# Editing a nanobody against the aspartate carbamoyltransferase regulatory chain

An arginine on a target loop stands out at this site, drawing aromatic and acidic side chains from two of the nanobody's binding loops. The target is the regulatory chain of aspartate carbamoyltransferase from Spirochaetales, possibly just one domain of it. All structures here are modeled, so every effect on binding is a prediction rather than a measurement.

Target sequence: MKEIYKVYRIENGTVIDHLPAGTALKVIEIIGKNSDDFIAIGMNLDSRKIGKKDLIKYENKFLARDETDKLALLAPGASINIVKDGMVVEKRKISIPAILKNIIACKNPNCICNLEKVETEFYLTNEEKKQYRCKYCEREYEISDDFLF

Starting nanobody (VHH): EVQLVESGGGLVEAGGSLRLSCVASGLTSRDSSMAWFRQVPGQEREFVSHIFWDGSDTYYADSVKGRFTISRDNAKNAMYLQMNELKPDDTAVYYCAAVEDDDDADDDLDMYMFWGQGTQVTVSS

Folding the sequences together gives this model.
């Protein structure tokens, strides 16, 4: 029998839903580095879409573009609900960005990004593998969490 | 535009039955979820039951399990709540709620996008 967990209801803010189970804490570490945020977390919930999921609710926080780009790399396919006055007013699915600016580091120590502190820029080359090419040194990487600075 | 209209509320004696209906015009997604919530004045809305588009995932609040049955008729764009063995504590305004493209909507108000105006259910002793 499938159980329903109650998670704190927010009045205004953001719900990040359909996170793969076990990923919520990593997402908070990367997105919510400012510890003043009120956060509610559901972990290991049942999901028809993905079997098991995590869920994050931020009271009085709406994600900036760099935060949604990072979220897309950590949990492609997650959804964002914008909540105002206790109701969902907007719902969208997070998609992996075609271009990442200053979101991930280049792992080539000889790249100009590392030698001269030039802002990084990467282009998506394979969506399924989360593979990106560096604008400057042209190396391709399958992006993992340790690329996020 | 998605619009939800509840009906079927009324006055009933304890132990009786009522059937609530919700017609959800404009709700066409095959991944939609619908739910019933209820509210007593001065309290927050309380989850009652949830059903997914294909009828396969139904959930009930513990206070209504075994007495209430949720169902859905997609040909009529309608959801129903059969309420049996009614108790005075079931007295509330009952609201229909829905969301498109979300098969995981649960018992939280902040997961639903469309709401009806409510129908009053009163259970007398």
């Amino acid at each position: 029998m499938k159980e329903i967990y109650k998670v704190y209801r927010i009045e205004n803010g953001t719900v990040i839903d359909h996170l793969p189970a076990g990923t919520a804490l990593k997402v908070i570490e990367i997105i919510g580095k400012n510890s003043d945020d009120f956060i509610a977390i559901g972990m290991n919930l049942d999901s028809r879409k993905i079997g098991k999921k995590d869920l994050i609710k931020y009271e009085n926080k709406f994600l900036a573009r760099d935060e949604t780009d990072k979220l897309a790399l950590l949990a492609p396919g997650a959804s964002i609900n914008i909540v105002k006055d206790g109701m969902v007013v907007e719902k969208r699915k997070i998609s992996i960005p075609a271009i990442l600016k200053n979101i991930i580091a280049c792992k080539n120590p000889n790249c100009i990004c590392n030698l001269e502190k030039v802002e990084t820029e990467f282009y998506l080359t394979n969506e399924e593998k989360k593979q990106y090419r560096c604008k400057y040194c042209e190396r391709e990487y399958e992006i993992s969490d340790d690329f996020l600075f | 535009e998605v619009q939800l209209v509840e009906s079927g509320g009324g006055l009933v004696e304890a132990g009786g039955s009522l059937r609530l209906s919700c017609v959800a015009s404009g709700l066409t997604s095959r991944d939609s979820s619908m739910a019933w919530f209820r509210q007593v004045p001065g309290q927050e809305r309380e989850f009652v039951s949830h059903i997914f588009w294909d009828g396969s995932d139904t959930y009930y609040a513990d206070s209504v399990k075994g007495r209430f049955t949720i169902s859905r008729d997609n040909a009529k764009n309608a959801m129903y709540l059969q309420m049996n063995e009614l108790k005075p504590d079931d007295t509330a305004v009952y609201y229909c709620a829905a969301v498109e493209d979300d098969d995981d909507a649960d018992d939280d108000l902040d997961m639903y996008m469309f709401w009806g105006q409510g129908t009053q259910v009163t259970v007398s002793s």

Numbering runs sequentially along each chain, not by an antibody scheme. The arginine, target R48, meets binder F52, D54 and D57 in CDR2 and D103 in CDR3. The acidic CDR3 also reaches target K53, K57 and K91. Edits are always in the binder, and each variant is compared with the parent sequence, the best design up to that point.

## Y59→I + M113→L

Y59 in CDR2 rests against target K2 and I4, and M113 in CDR3 against target V88. Modeled together, the edits appear to impair binding. The variant has no reliable placement on the target, and neither edit can be blamed individually.

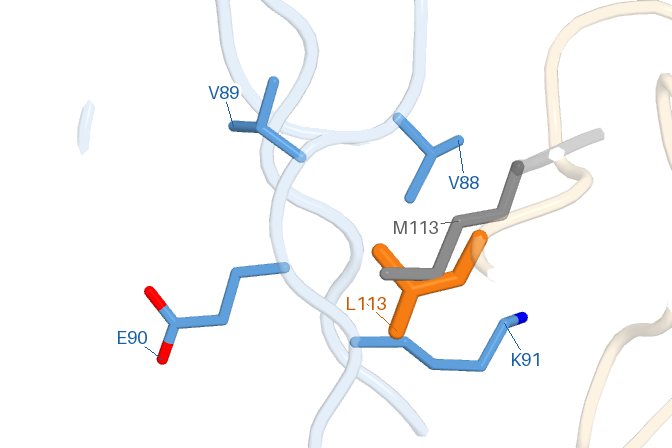
M113→L near target V88, V89 and E90, with the old side chain gray, the new one orange and target residues blue. In every panel, a dashed line is a polar contact in that particular model; a bond that most other predictions lack is treated as absent in the text.

## F52→K + D102→Y

F52 lies against target R48. D102 in CDR3 forms a salt bridge with target K91, close to the like-charged target D17. Binding is expected to fall far below that of the parent sequence. No dependable pose emerges. Adding a positive charge while removing a negative one probably suits this basic surface poorly.

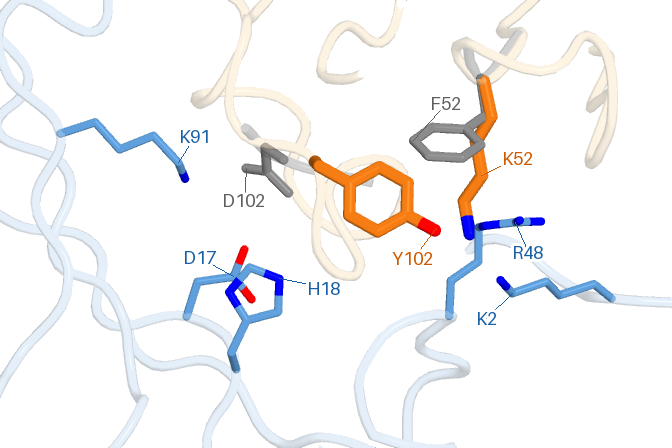
F52→K + D102→Y laid onto the parent's pose, with target D17, R48 and K91.

## D110→G + M111→G

In CDR3, D110 touches target R9, I10 and V83, hydrogen-bonds to the I10 backbone and pairs with K57. M111 contacts target V15. For binding, the edits are predicted to be harmful. The complex becomes uncertain, perhaps because adjacent glycines give up side-chain contacts and loosen the loop.

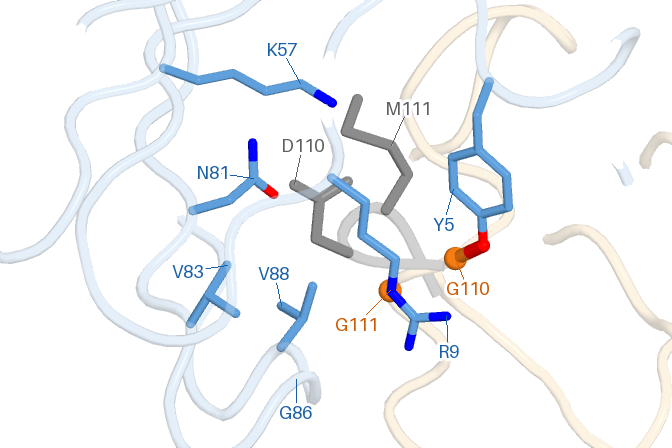
D110→G + M111→G near target R9, K57 and V83.

## F52→S + D107→S

F52 leans on target R48, and D107 in CDR3 on target I4 and K6. This variant is predicted to bind more tightly than the parent sequence, and both edits are carried forward. S52 still touches R48, while S107 keeps I4 and hydrogen-bonds to the backbone of target Y5. Binder D108 gains contact with target K6 and V7, including a hydrogen bond to the V7 backbone. CDR3 may sit more snugly here, though the credit cannot be divided.

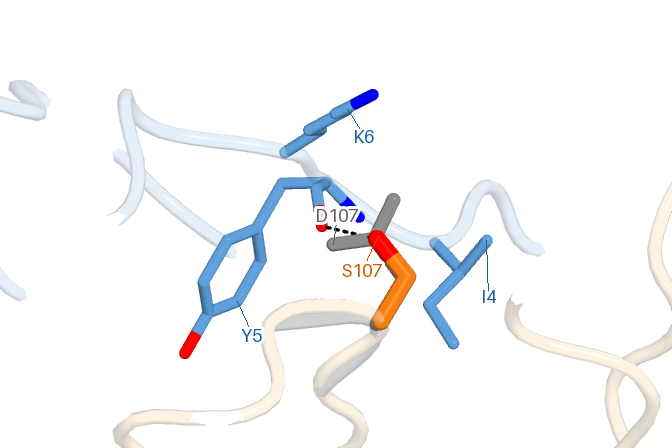
D107→S beside target I4, Y5 and K6.

## D110→W

D110 sits among target R9, I10, K57 and V83, bonding to the I10 backbone and the K57 charge. Tryptophan appears to impair binding severely in the model. No convincing pose is found. The large ring probably cannot fit this polar niche or replace its bonds.

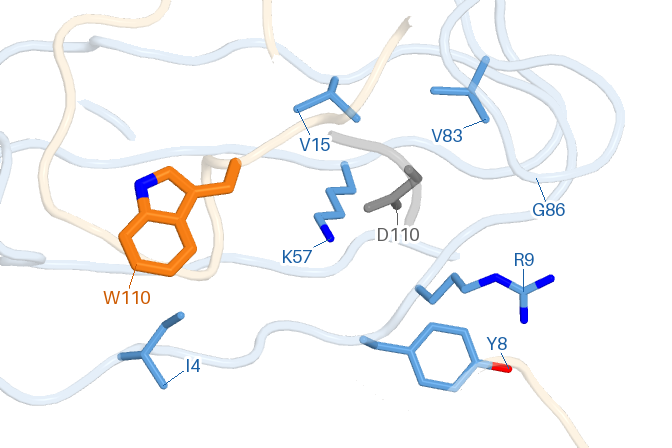
D110→W laid onto the parent's pose, with target R9, K57 and V83.

## S56→M + D108→E

S56 in CDR2 hydrogen-bonds to target R48. D108 touches target K6 and V7, bonds to the V7 backbone and forms a salt bridge with K57. With both replaced, binding is expected to drop sharply. The variant cannot be placed reliably. Methionine lacks serine's hydroxyl, and glutamate keeps the charge but may overreach, so either could be responsible.

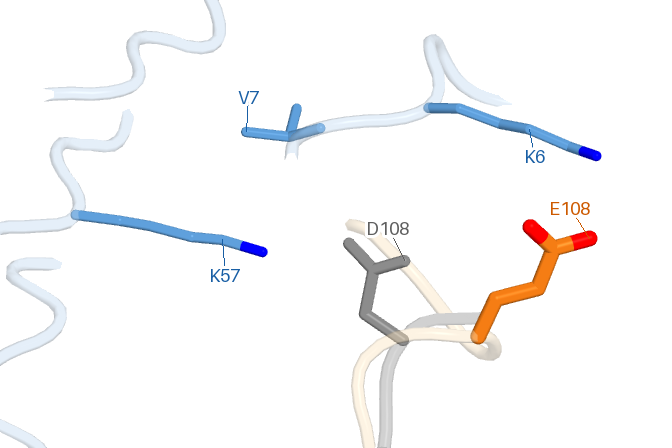
D108→E near target K6, V7 and K57.

## D57→E + Y112→N

D57 forms salt bridges with target K2 and R48. Y112 in CDR3 pairs backbone to backbone with target V88. The combination is predicted to be very harmful to binding. The pose is unresolved, and the contacts do not explain why, since the acid and the backbone both remain available.

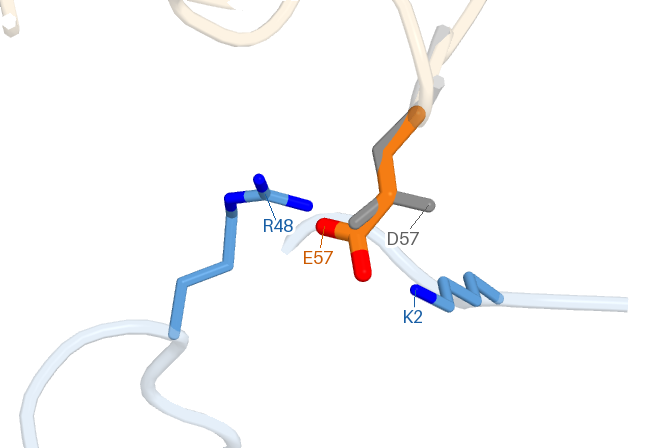
D57→E laid onto the parent's pose, with target K2 and R48.

## S52→K + D106→L

S52 touches target R48, and D106 in CDR3 lies against target Y5 and hydrogen-bonds to it. This variant is computed to bind less tightly than the parent sequence. K52 ends up near the like-charged target K2, and L106 touches Y5 without the hydrogen bond. Binder A105 and S107 lose target I4, and D108 loses K6. Repulsion and a looser CDR3 may both contribute.

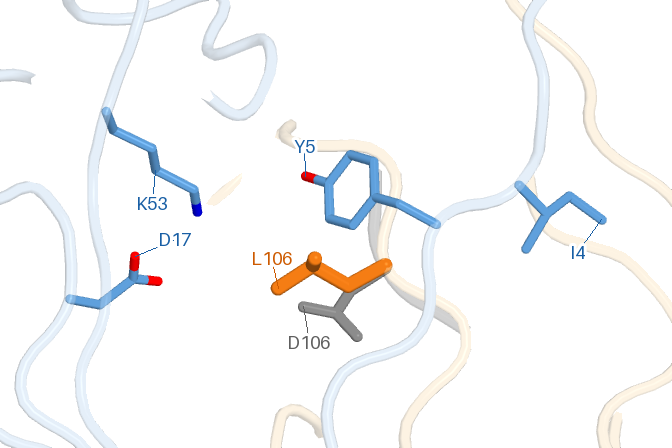
D106→L near target I4 and Y5.

## S52→L + D104→E

S52 meets target R48. D104 in CDR3 hydrogen-bonds to target H18, S47 and the R48 backbone, and pairs with K53. When modeled, these edits appear to weaken binding. L52 retains R48 and E104 retains the K53 salt bridge, but the hydrogen bonds at 104 disappear. Binder D103 also trades its R48 salt bridge for contact with target K49. Glutamate may be too long for this network, although it is not tested alone.

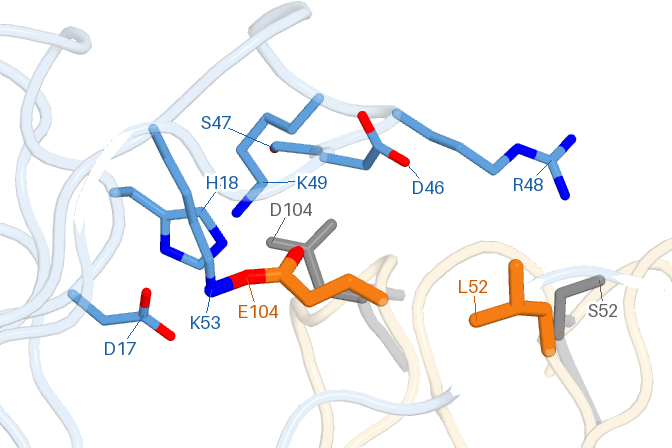
S52→L + D104→E among target H18, S47, R48 and K53.

## D101→E

D101 in CDR3 only grazes target K49 and K91. With glutamate there, binding is expected to decrease steeply. No trustworthy pose remains. Such faint contacts do not explain the result; the aspartate may help shape the loop.

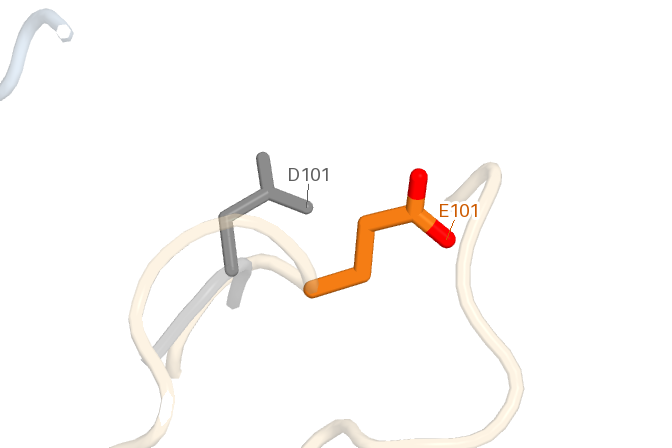
D101→E, with no target residue close enough to be drawn.

## L109→F + Y112→D

L109 in CDR3 rests on target R9, and the Y112 backbone bonds to target V88. The predicted effect on binding is strongly harmful. The complex is ill defined. Both variants that replace Y112 fare badly, hinting that its ring supports the loop, but each carries another edit.

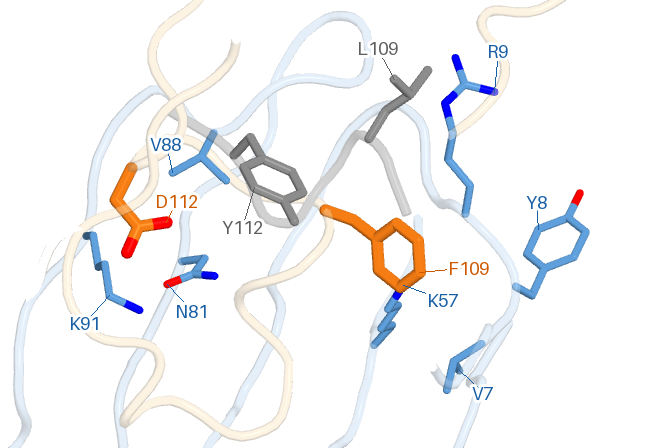
L109→F + Y112→D laid onto the parent's pose, with target R9 and V88.

## D57→S + D110→Q

D57 pairs with target K2 and R48. D110 pairs with target K57, bonds to the I10 backbone and touches R9 and V83. The variant is predicted to bind more tightly than the parent sequence, and both edits are kept.

The salt bridges at both positions go, but S57 still touches R48. Q110 keeps R9 and hydrogen-bonds to target K57 and the I10 and G86 backbones, while its own backbone bonds to target N81. Elsewhere, the backbone of binder R45 bonds to R9, and M113 reaches target E90. An amide both donates and accepts hydrogen bonds, which may suit this niche, though neither edit is isolated.

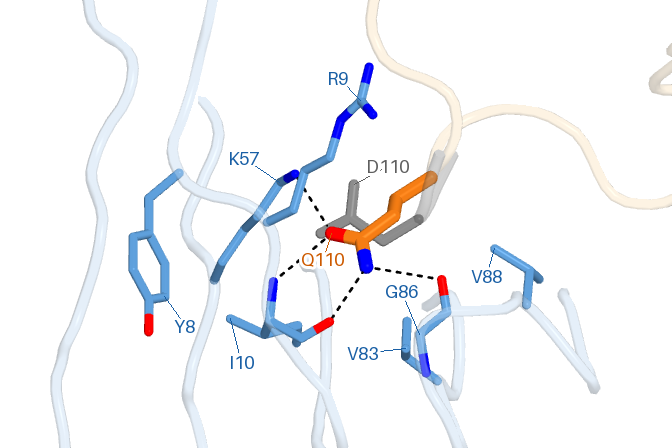
D110→Q among target R9, I10, K57 and G86.

## D102→E

D102 lies against target H18 and K91, with a hydrogen bond to the former and a salt bridge to the latter. The longer acid appears to impair binding in the model. E102 keeps both bonds and stays near target D17, but no longer rests against H18. Binder Q110 and M111 gain contacts, while R45, F47 and Y59 lose theirs with target R9, I4 and K2, respectively. The extra length may nudge the whole interface.

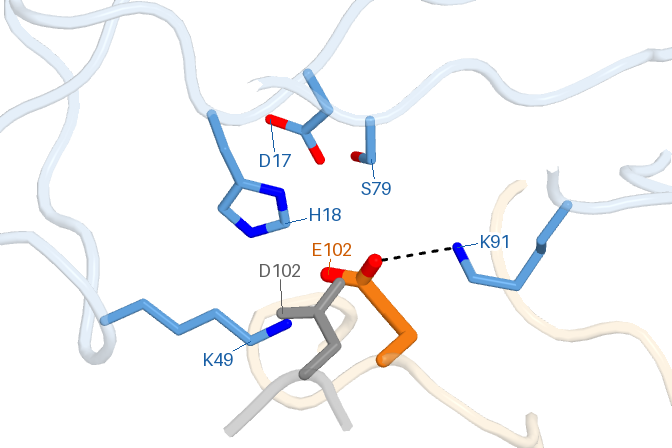
D102→E near target D17, H18 and K91.

## S56→V + A105→S

S56 now just brushes target R48, and A105 in CDR3 has no lasting target contact. Binding is expected to end up well below that of the parent sequence. The variant finds no settled position, which these sparse contacts do not explain. Both hydrophobic replacements of S56 accompany large predicted losses, though neither is tried alone.

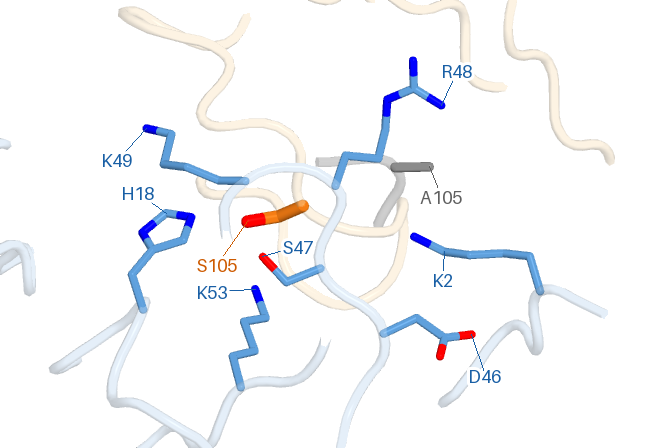
A105→S laid onto the parent's pose, with target S47, R48 and K53.

## D108→L

D108 forms a salt bridge with target K57. For binding, leucine is predicted to be highly detrimental. L108 only skims target I4, and the pose shifts. Binder D101 and D103 find new partners, but E44 and R45 lose target R9, and Y59 loses K2. The D108 salt bridge probably helps hold the nanobody in register.

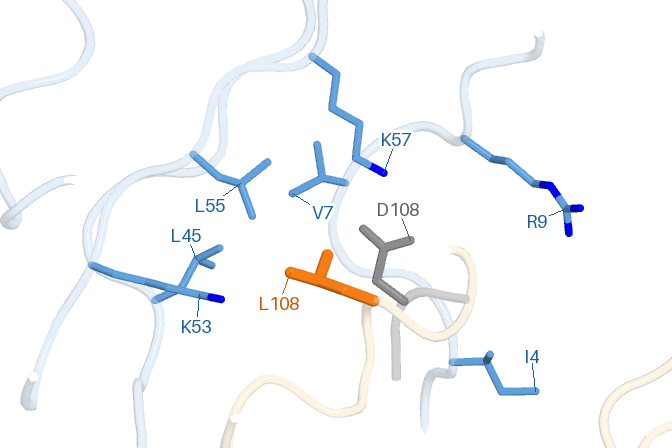
D108→L near target I4, V7 and K57.

## M113→L

M113 lies along target V88, V89 and E90. Taken alone, this edit is predicted to give tighter binding than the parent sequence, and it is kept. L113 touches the same residues, while binder F47 and Y59 lose target I4 and K2. The contacts do not explain the gain, though the less flexible leucine may fit the strand better. The result suggests Y59→I as the cause of the earlier paired loss, but the parent sequence has changed since.

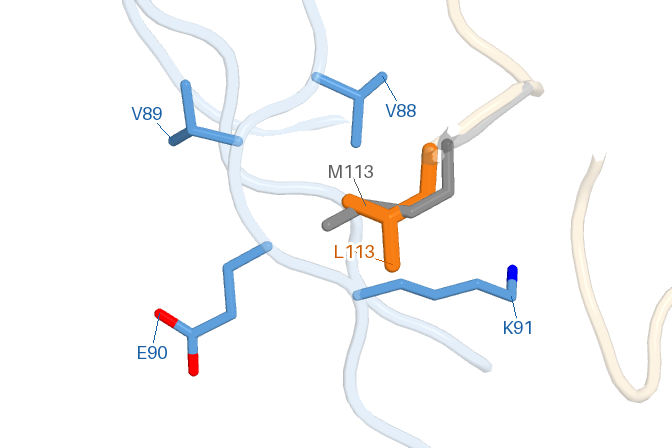
M113→L against target V88, V89 and E90.

## The resulting design

The best design carries F52→S + D57→S + D107→S + D110→Q + M113→L. It is predicted to bind far better than the start, with moderate confidence in the modeled interface.

Final sequence: EVQLVESGGGLVEAGGSLRLSCVASGLTSRDSSMAWFRQVPGQEREFVSHISWDGSSTYYADSVKGRFTISRDNAKNAMYLQMNELKPDDTAVYYCAAVEDDDDADSDLQMYLFWGQGTQVTVSS

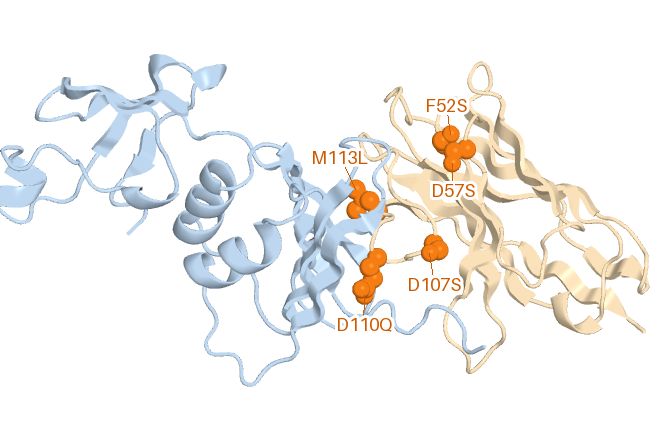
The whole final complex, with the target pale blue, the binder pale orange and the side chains that differ from the start as orange spheres.

## What this target wants from a binder

The predictions favor short acids in CDR3: D102 at target H18 and K91, D104 at H18 and S47, and D108 at K57, along with D101 near K49. Around target R48, they favor binder D54 and D103 for salt bridges, with small serines at 52, 56 and 57.

Binder position 110 appears to need a medium-sized polar side chain, with glutamine reaching target K57 and nearby backbone groups. Along target M87 to E90, the modeled interface uses hydrophobic contact from binder L113 and framework W115.

The predictions argue against tryptophan at 110, leucine at 108 and glutamate at 101 or 102. Paired edits also caution against lysine at 52, hydrophobic residues at 56, replacing Y112 and lengthening the other aspartates. On this basic surface, an acid's reach seems to matter as well as its charge.